The target was the acyl carrier protein from Nocardioides.

Target sequence: MTSAPHDDVHADIAELLAQIIEVPVSEITPQARFVEDLAVDSLSLLELVIGIEERFGVVIPDSEVIGLVRVEDATTYVVRAAV

Starting minibinder, 91 residues: SLSEVQRVSIARELVRFVKEKGLKHLKIEEENGNSILYLKDKDGKEMVLAESEKEEDRKKYRKKLEGKLSEEQKEIAKEYYDLQEKLLKEQ

This is the structural model for those sequences.
Amino acid sequence: MTSAPHDDVHADIAELLAQIIEVPVSEITPQARFVEDLAVDSLSLLELVIGIEERFGVVIPDSEVIGLVRVEDATTYVVRAAV
Amino acid sequence: SLSEVQRVSIARELVRFVKEKGLKHLKIEEENGNSILYLKDKDGKEMVLAESEKEEDRKKYRKKLEGKLSEEQKEIAKEYYDLQEKLLKEQ
């Protein structure tokens, strides 16, 4: 892990999500809520999940997906799962 | 009714189908209490699919939206709906 892995993971996740929902990456802050702030629907969220699994080589179980409320929740999961 | 984990499991498999068929998910819109899934097919043409957890709503909207599909898109829609029904039964 590099000295700033959390920020690097966030940037990658934000880029993936920005492409999926077609918004500027600047709208995708760590605190942004997928549903309430970004209007991410269920298929777009699962599209992101699959993209994260492929990008980072991790598995996000269905039970963990339901806990993904904010962008930072996904980042935190990836950082911990990659250890 | 479905649990949240069951909904995620179904959605994950439906997204895999969408990707396998070369479709691009665009959005889900609500219309009169029903949901419509908007996509682009592999040729870049718009395609619509009915979304609903209630069987009667799915049947009604699937038939309503059928007229907006090309013959090739109708075959893909049938496969999607068959998969959706299978996944719902497995829950």
């Amino acid at each position: 892990m590099t000295s700033a892995p959390h920020d690097d993971v966030h940037a990658d996740i934000a880029e993936l999500l920005a492409q999926i929902i077609e918004v500027p990456v600047s709208e995708i802050t760590p605190q942004a809520r997928f549903v309430e702030d970004l209007a991410v629907d269920s298929l777009s969220l699962l599209e992101l999940v699959i993209g994260i699994e492929e990008r980072f080589g991790v598995v996000i179980p269905d039970s963990e997906v339901i806990g993904l409320v904010r962008v930072e929740d996904a980042t935190t999961y990836v950082v911990r799962a990659a250890v | 009714s479905l649990s949240e984990v069951q909904r995620v499991s179904i959605a994950r498999e439906l997204v895999r189908f969408v990707k396998e068929k070369g479709l691009k998910h665009l959005k889900i819109e609500e219309e009169n209490g029903n949901s419509i899934l908007y996509l682009k097919d592999k040729d870049g043409k718009e395609m619509v699919l009915a979304e609903s957890e209630k069987e009667e709503d799915r049947k009604k909207y699937r038939k309503k939206l059928e007229g907006k599909l090309s013959e090739e898109q109708k075959e893909i829609a049938k496969e999607y709906y068959d998969l959706q029904e299978k996944l719902l039964k497995e829950q």

All structures and binding effects described here were computed, and none was measured.

## Trial 1: I28Q/E51I

With I28Q/E51I, computed binding went up relative to the starting design. On the binder's first strand, I28 had rested against target D41 and L43, with a backbone hydrogen bond to D41. Q28 lost that bond but stayed against D41 and hydrogen-bonded to target S42 and the backbone of L43, polar groups well suited to an amide. Binder helix 1 also gained contacts with target D62 and I66 while losing some with L46. Position 51, on strand 3, had no lasting target contact, so the glutamine was the likelier contributor, though it was not tested alone. This design became the template.

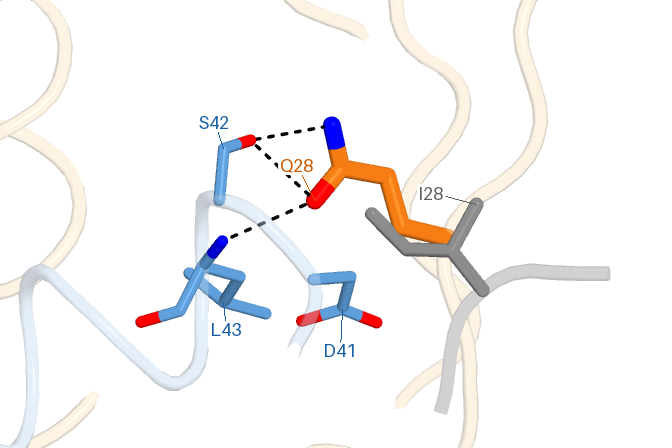
I28Q, with the old side chain in gray, the new one in orange, and target D41, S42 and L43 in blue. These views use one predicted model apiece and draw its polar contacts as dashes; some don't hold up in repeat predictions, and the text doesn't count them.

## Trial 2: R12Y/K27Y

R12Y/K27Y left predicted binding about the same, and the template was kept. From helix 1, R12 had formed salt bridges with target E53 and D62, hydrogen-bonded to the I60 backbone and leaned on I50. The tyrosine lay against target L46, V49, I50 and E53 and hydrogen-bonded to E53, so broader packing may have offset the lost charge pairs. Binder position 27 only grazed target D41 with either side chain.

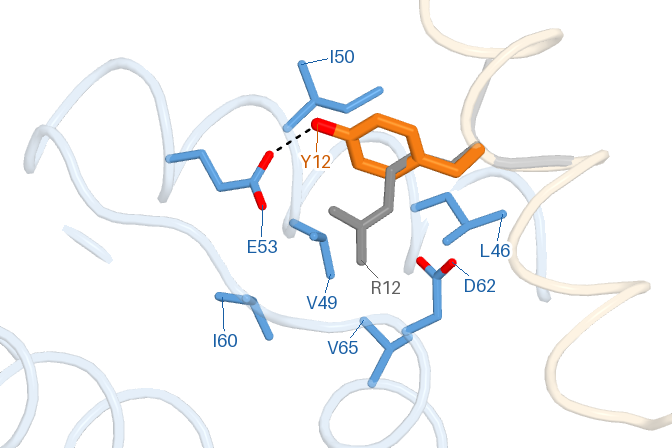
R12Y among target L46, V49, I50, E53, I60, D62 and V65.

## Trial 3: V15P/H25M

The calculation strongly disfavored V15P/H25M. It could not place the variant reliably, leaving only the old contacts to reason from. V15, in helix 1, had nestled among target L43, L46, E47 and I50, while H25, on strand 1, had hydrogen-bonded to target D41 and touched L43. Proline could have distorted the helix, and methionine could not have supplied the histidine's hydrogen bond.

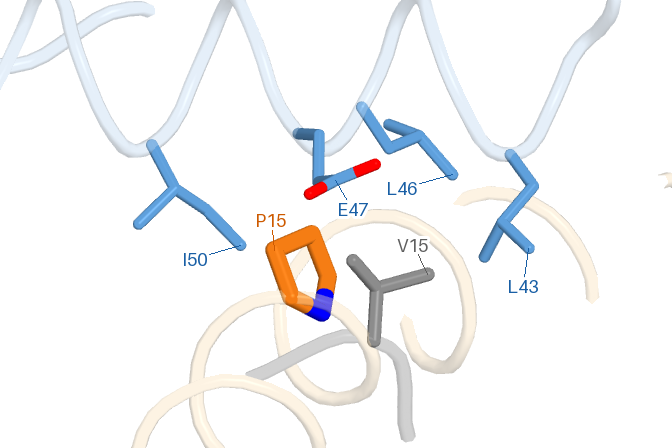
V15P, laid onto the template's pose, with target L43, L46, E47 and I50.

## Trial 4: E4L/K24R

Computed binding was essentially unchanged by E4L/K24R, and neither substitution was retained. Near the start of helix 1, leucine touched target I66 as the glutamate had. On strand 1, arginine preserved the lysine's salt bridge to target E22, as one would expect when the charge is conserved. An added contact between binder K19 and target I50 brought no evident benefit.

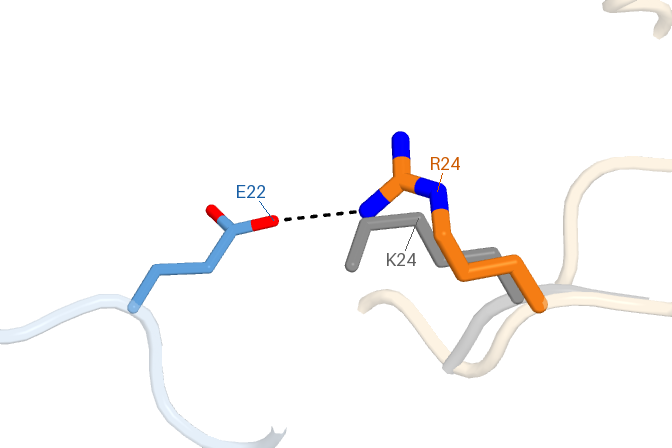
K24R beside target E22.

## Trial 5: A11F/R12Y

The A11F/R12Y variant was predicted to bind worse than the template. In helix 1, A11 had scarcely reached target L46, whereas phenylalanine pressed against both S42 and L46. Y12 again traded the arginine's salt bridges for packing and a hydrogen bond to target E53. Elsewhere, binder K19 lost its salt bridge to target E54, and binder Q28 its hydrogen bond to target S42. Since R12Y had been tolerated in trial 2, two adjacent rings may have been too bulky for the binder to sit as before.

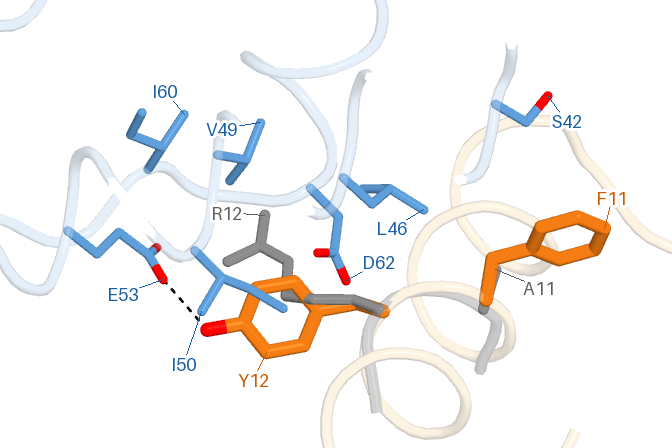
A11F and R12Y with target S42, L46, V49, I50, E53, I60 and D62.

## Trial 6: V18I/S35L/K54S

Predicted binding was stronger with V18I/S35L/K54S, and all three substitutions entered the template. Neither position 18 in helix 1 nor position 54 in a loop made a persistent target contact, before or after. On strand 2, the new L35 just brushed target S42, and nearby binder L37 regained a contact with target L43 seen in the starting design. The larger hydrophobic side chains may have steadied the binder's own fold, but these small contact changes did not establish a cause.

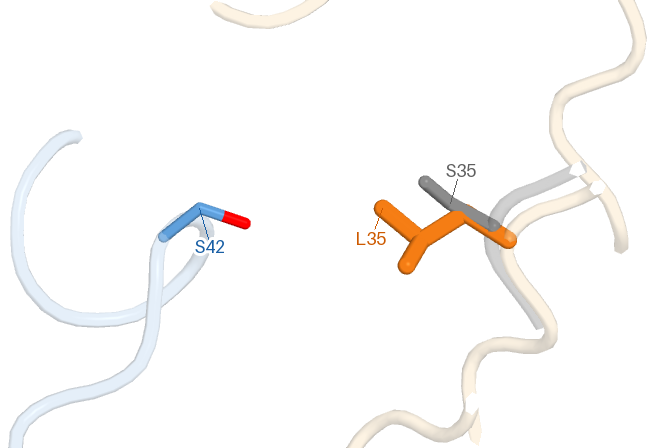
S35L next to target S42.

## Trial 7: R12K/L39Y/S52A

R12K/L39Y/S52A made no appreciable difference to computed binding, so the template stood. Lysine reproduced the arginine's salt bridges to target E53 and D62 and its hydrogen bond to the I60 backbone, while lying along L46 and I50. Another long, positive side chain could apparently do the same job. Y39, on strand 2, made only glancing contact with target L43, and binder loop position 52 stayed out of the interface.

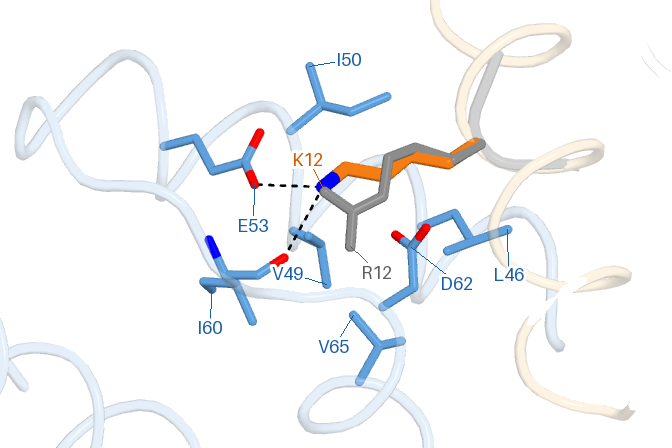
R12K with target L46, V49, I50, E53, I60, D62 and V65.

## Trial 8: S9H/R12N/H25V

S9H/R12N/H25V was predicted to bind far worse, and no dependable model of the complex emerged. In the template, binder S9 had hydrogen-bonded to target D62, binder R12 had paired with target E53 and D62, and binder H25 had hydrogen-bonded to target D41. Asparagine is shorter than arginine and uncharged, and valine's side chain cannot hydrogen-bond. Disturbing the partners of these carboxylates together probably removed too much polar anchoring.

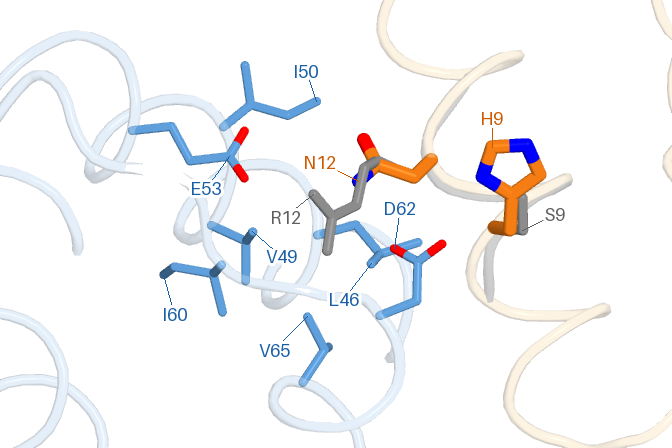
S9H and R12N with target L46, V49, I50, E53, I60, D62 and V65.

## Trial 9: E4F/A11R/V15F

Computed binding went down sharply with E4F/A11R/V15F, all in helix 1. F4 kept the contact with target I66, and R11 merely skimmed target S42 and L46. F15 still touched target L43 and I50 but lost the valine's contacts with L46 and E47. Binder V5 also came away from target I66, and binder H25 from target D41. A ring too large for the valine's site could have pried the surfaces apart, although the other substitutions may have contributed.

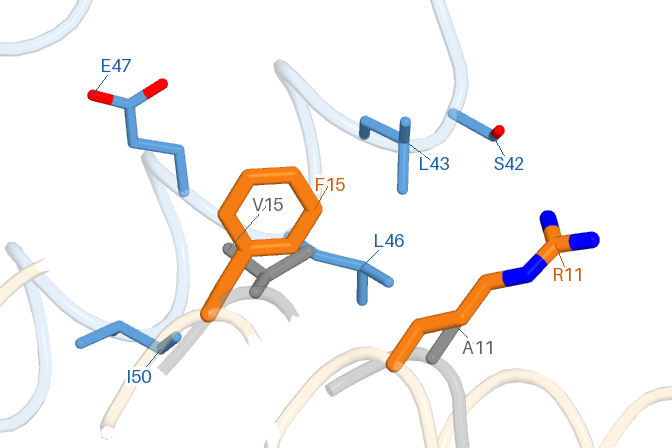
A11R and V15F with target S42, L43, L46, E47 and I50.

## Trial 10: R12L/K19Y

For R12L/K19Y, predicted binding was much weaker. Leucine found hydrophobic partners in target L46 and V49 but gave up the arginine's links to E53, D62 and the I60 backbone. Farther along helix 1, tyrosine replaced the lysine's salt bridge to target E54 with a marginal contact. Greasy contact alone seemed a poor exchange for positive charge facing this acidic surface.

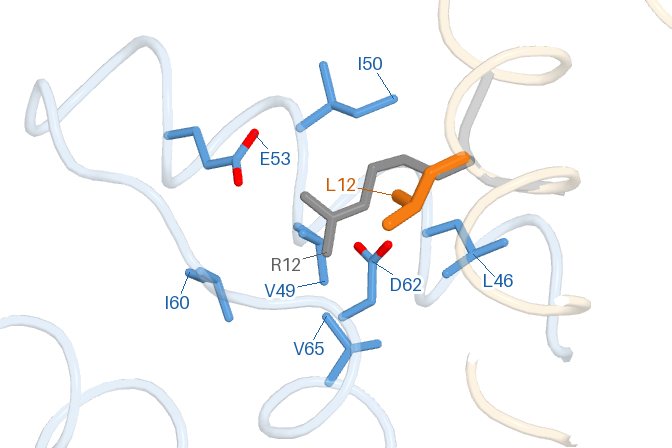
R12L amid target L46, V49, I50, E53, I60, D62 and V65.

## Trial 11: E4Y/A11L/H25Y

The calculation neither favored nor disfavored E4Y/A11L/H25Y, and the template stayed as it was. Y25 kept the histidine's hydrogen bond to target D41 and its packing against D41 and L43, and also reached E47. Y4 added a hydrogen bond to the backbone of target I66, and L11 settled against target L46. These gains may have been cancelled as binder V5 lost target I66 and binder Q28 lost its bond to the target L43 backbone.

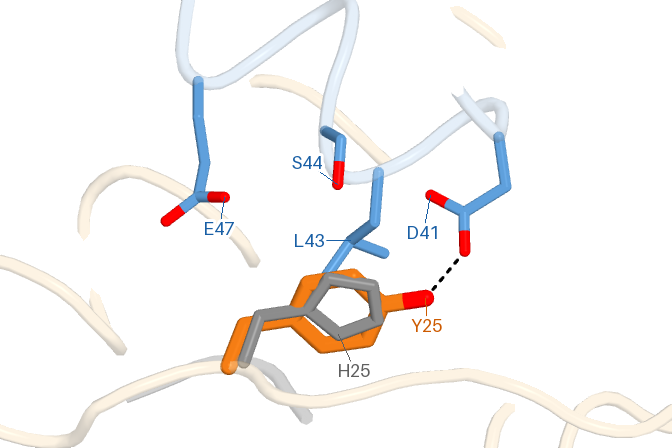
H25Y beside target D41, L43, S44 and E47.

## Trial 12: V8I/H25G/E30A

With V8I/H25G/E30A, computed binding went down. In helix 1, I8 kept the valine's contacts with target D62 and V65 and added I66. On strand 1, G25 lost the histidine's hold on target D41 and L43, while position 30 had no stable contact in either form. Removing the histidine side chain, and perhaps loosening the strand with glycine, was a plausible cause, but a cost from the isoleucine could not be excluded.

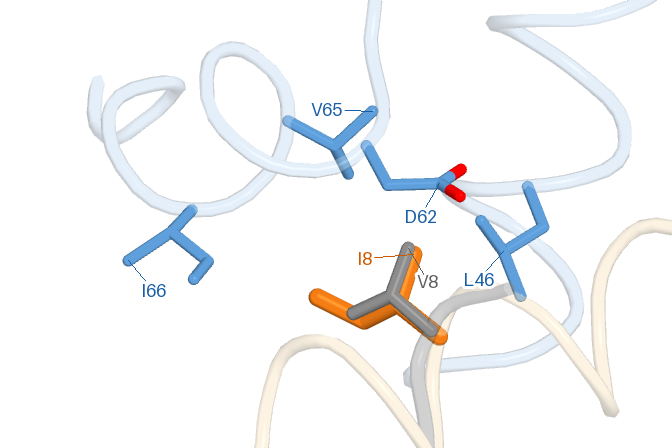
V8I with target L46, D62, V65 and I66.

## Trial 13: V5E/V8I/S9L

V5E/V8I/S9L, a cluster in helix 1, was disfavored by the calculation. E5 touched target S63 where the valine had touched I66, and L9 could not make the serine's hydrogen bond to target D62. I8 again extended to target I66. The design may have suffered from bringing negative charge near target D62 while taking away one of that residue's hydrogen-bond donors.

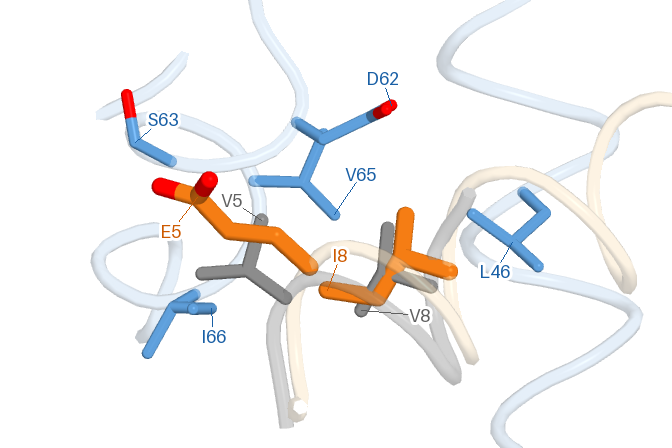
V5E and V8I with target L46, D62, S63, V65 and I66.

## Trial 14: V5N/R12V/Q28R

Predicted binding was far weaker for V5N/R12V/Q28R. The binder's placement was too uncertain to read new contacts. The substitutions put a polar group where binder V5 had met target I66, removed the charge that had paired with target E53 and D62, and replaced the amide that had bonded to target S42 and the L43 backbone. With both ends and the middle of the interface altered, no single change could be blamed.

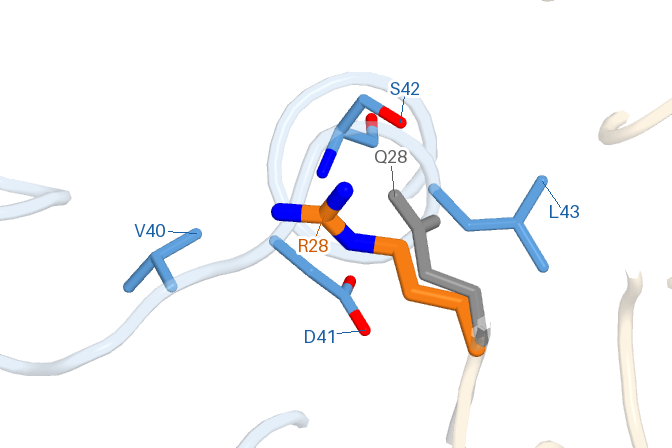
Q28R, laid onto the template's pose, with target V40, D41, S42 and L43.

## Trial 15: R12M/Q28M

R12M/Q28M sent computed binding down steeply. M12 lay across target L46, V49 and I50 without any of the arginine's polar bonds. M28 stayed against target D41 but lost the hydrogen bonds to S42 and the L43 backbone, and binder H25 no longer packed against target D41. Methionine is long and flexible like the residues it replaced, which suggested that their polar ends mattered more than their bulk.

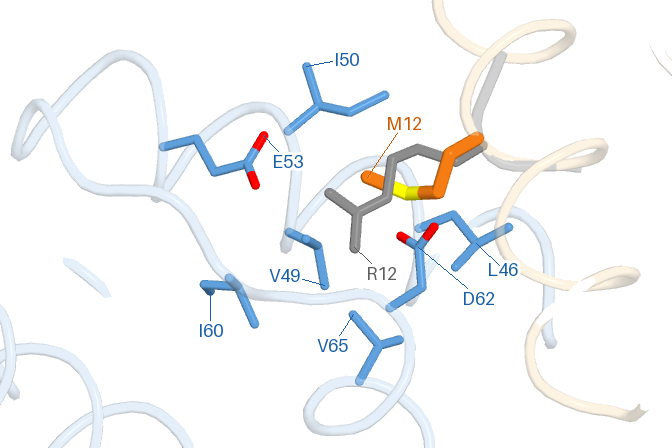
R12M with target L46, V49, I50, E53, I60, D62 and V65.

## Trial 16: V5F/K19Y/H25S

The V5F/K19Y/H25S design was predicted to bind much worse. F5 spread beyond target I66 onto D62 and S63, but Y19 lost the salt bridge to target E54, and S25 touched target L43 without engaging D41. Binder R12 also slipped off target I50, and binder L37 off target L43. The wider aromatic contact apparently did not make up for these losses, and may itself have shifted the binder.

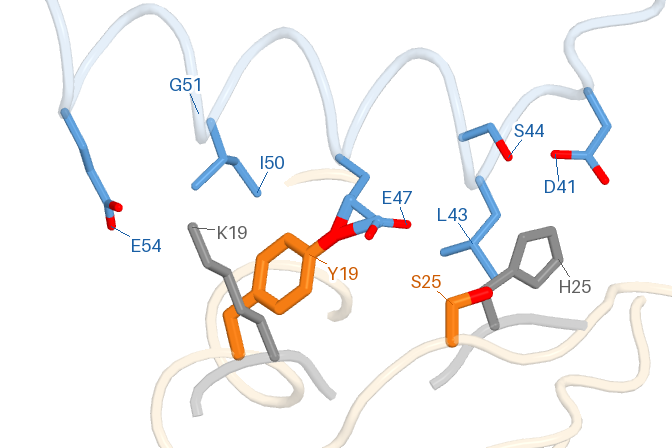
K19Y and H25S with target D41, L43, S44, E47, I50, G51 and E54.

## The final design

The best design was the template from trial 6, carrying V18I/I28Q/S35L/E51I/K54S. It was predicted to bind far better than the starting design, and its interface was modelled with confidence.

Final sequence: SLSEVQRVSIARELVRFIKEKGLKHLKQEEENGNLILYLKDKDGKEMVLAISESEEDRKKYRKKLEGKLSEEQKEIAKEYYDLQEKLLKEQ

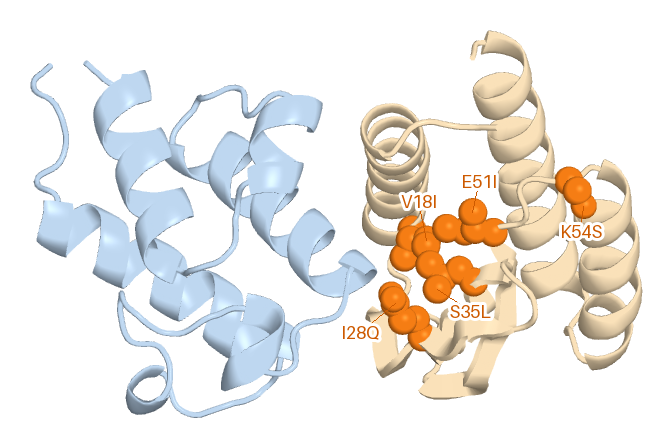
The final complex, with the target in pale blue, the binder in pale orange and the side chains that differ from the start as orange spheres.

## What the target wants

The predictions favored a binder that covered the target's hydrophobic patch with compact side chains and met the surrounding acids with positive charges or hydrogen-bond donors. On binder helix 1, V5 and V8 covered target I66 and V65, while V15 sat among target L43, L46 and I50, with binder R16 also against I50. Binder S9, R12 and K19 engaged target D62, E53 and E54. Position 12 was suited to arginine or lysine. Tyrosine was tolerated in one combination, whereas every design with asparagine, leucine, valine or methionine there fared far worse.

On the binder's strands, the calculation favored a hydrogen-bonding ring at position 25, histidine or tyrosine, facing target D41. It also favored designs with glutamine at 28, bonding to target S42 and the L43 backbone, and with binder L37 against target L43.

The predictions argued against proline or a large ring at binder position 15, paired aromatics at 11 and 12, and loss of the polar bonds made by positions 9, 12, 19, 25 and 28. These preferences were inferred from substitutions made in groups, but across the run, added bulk at the interface did not improve computed binding when it came at the cost of those bonds.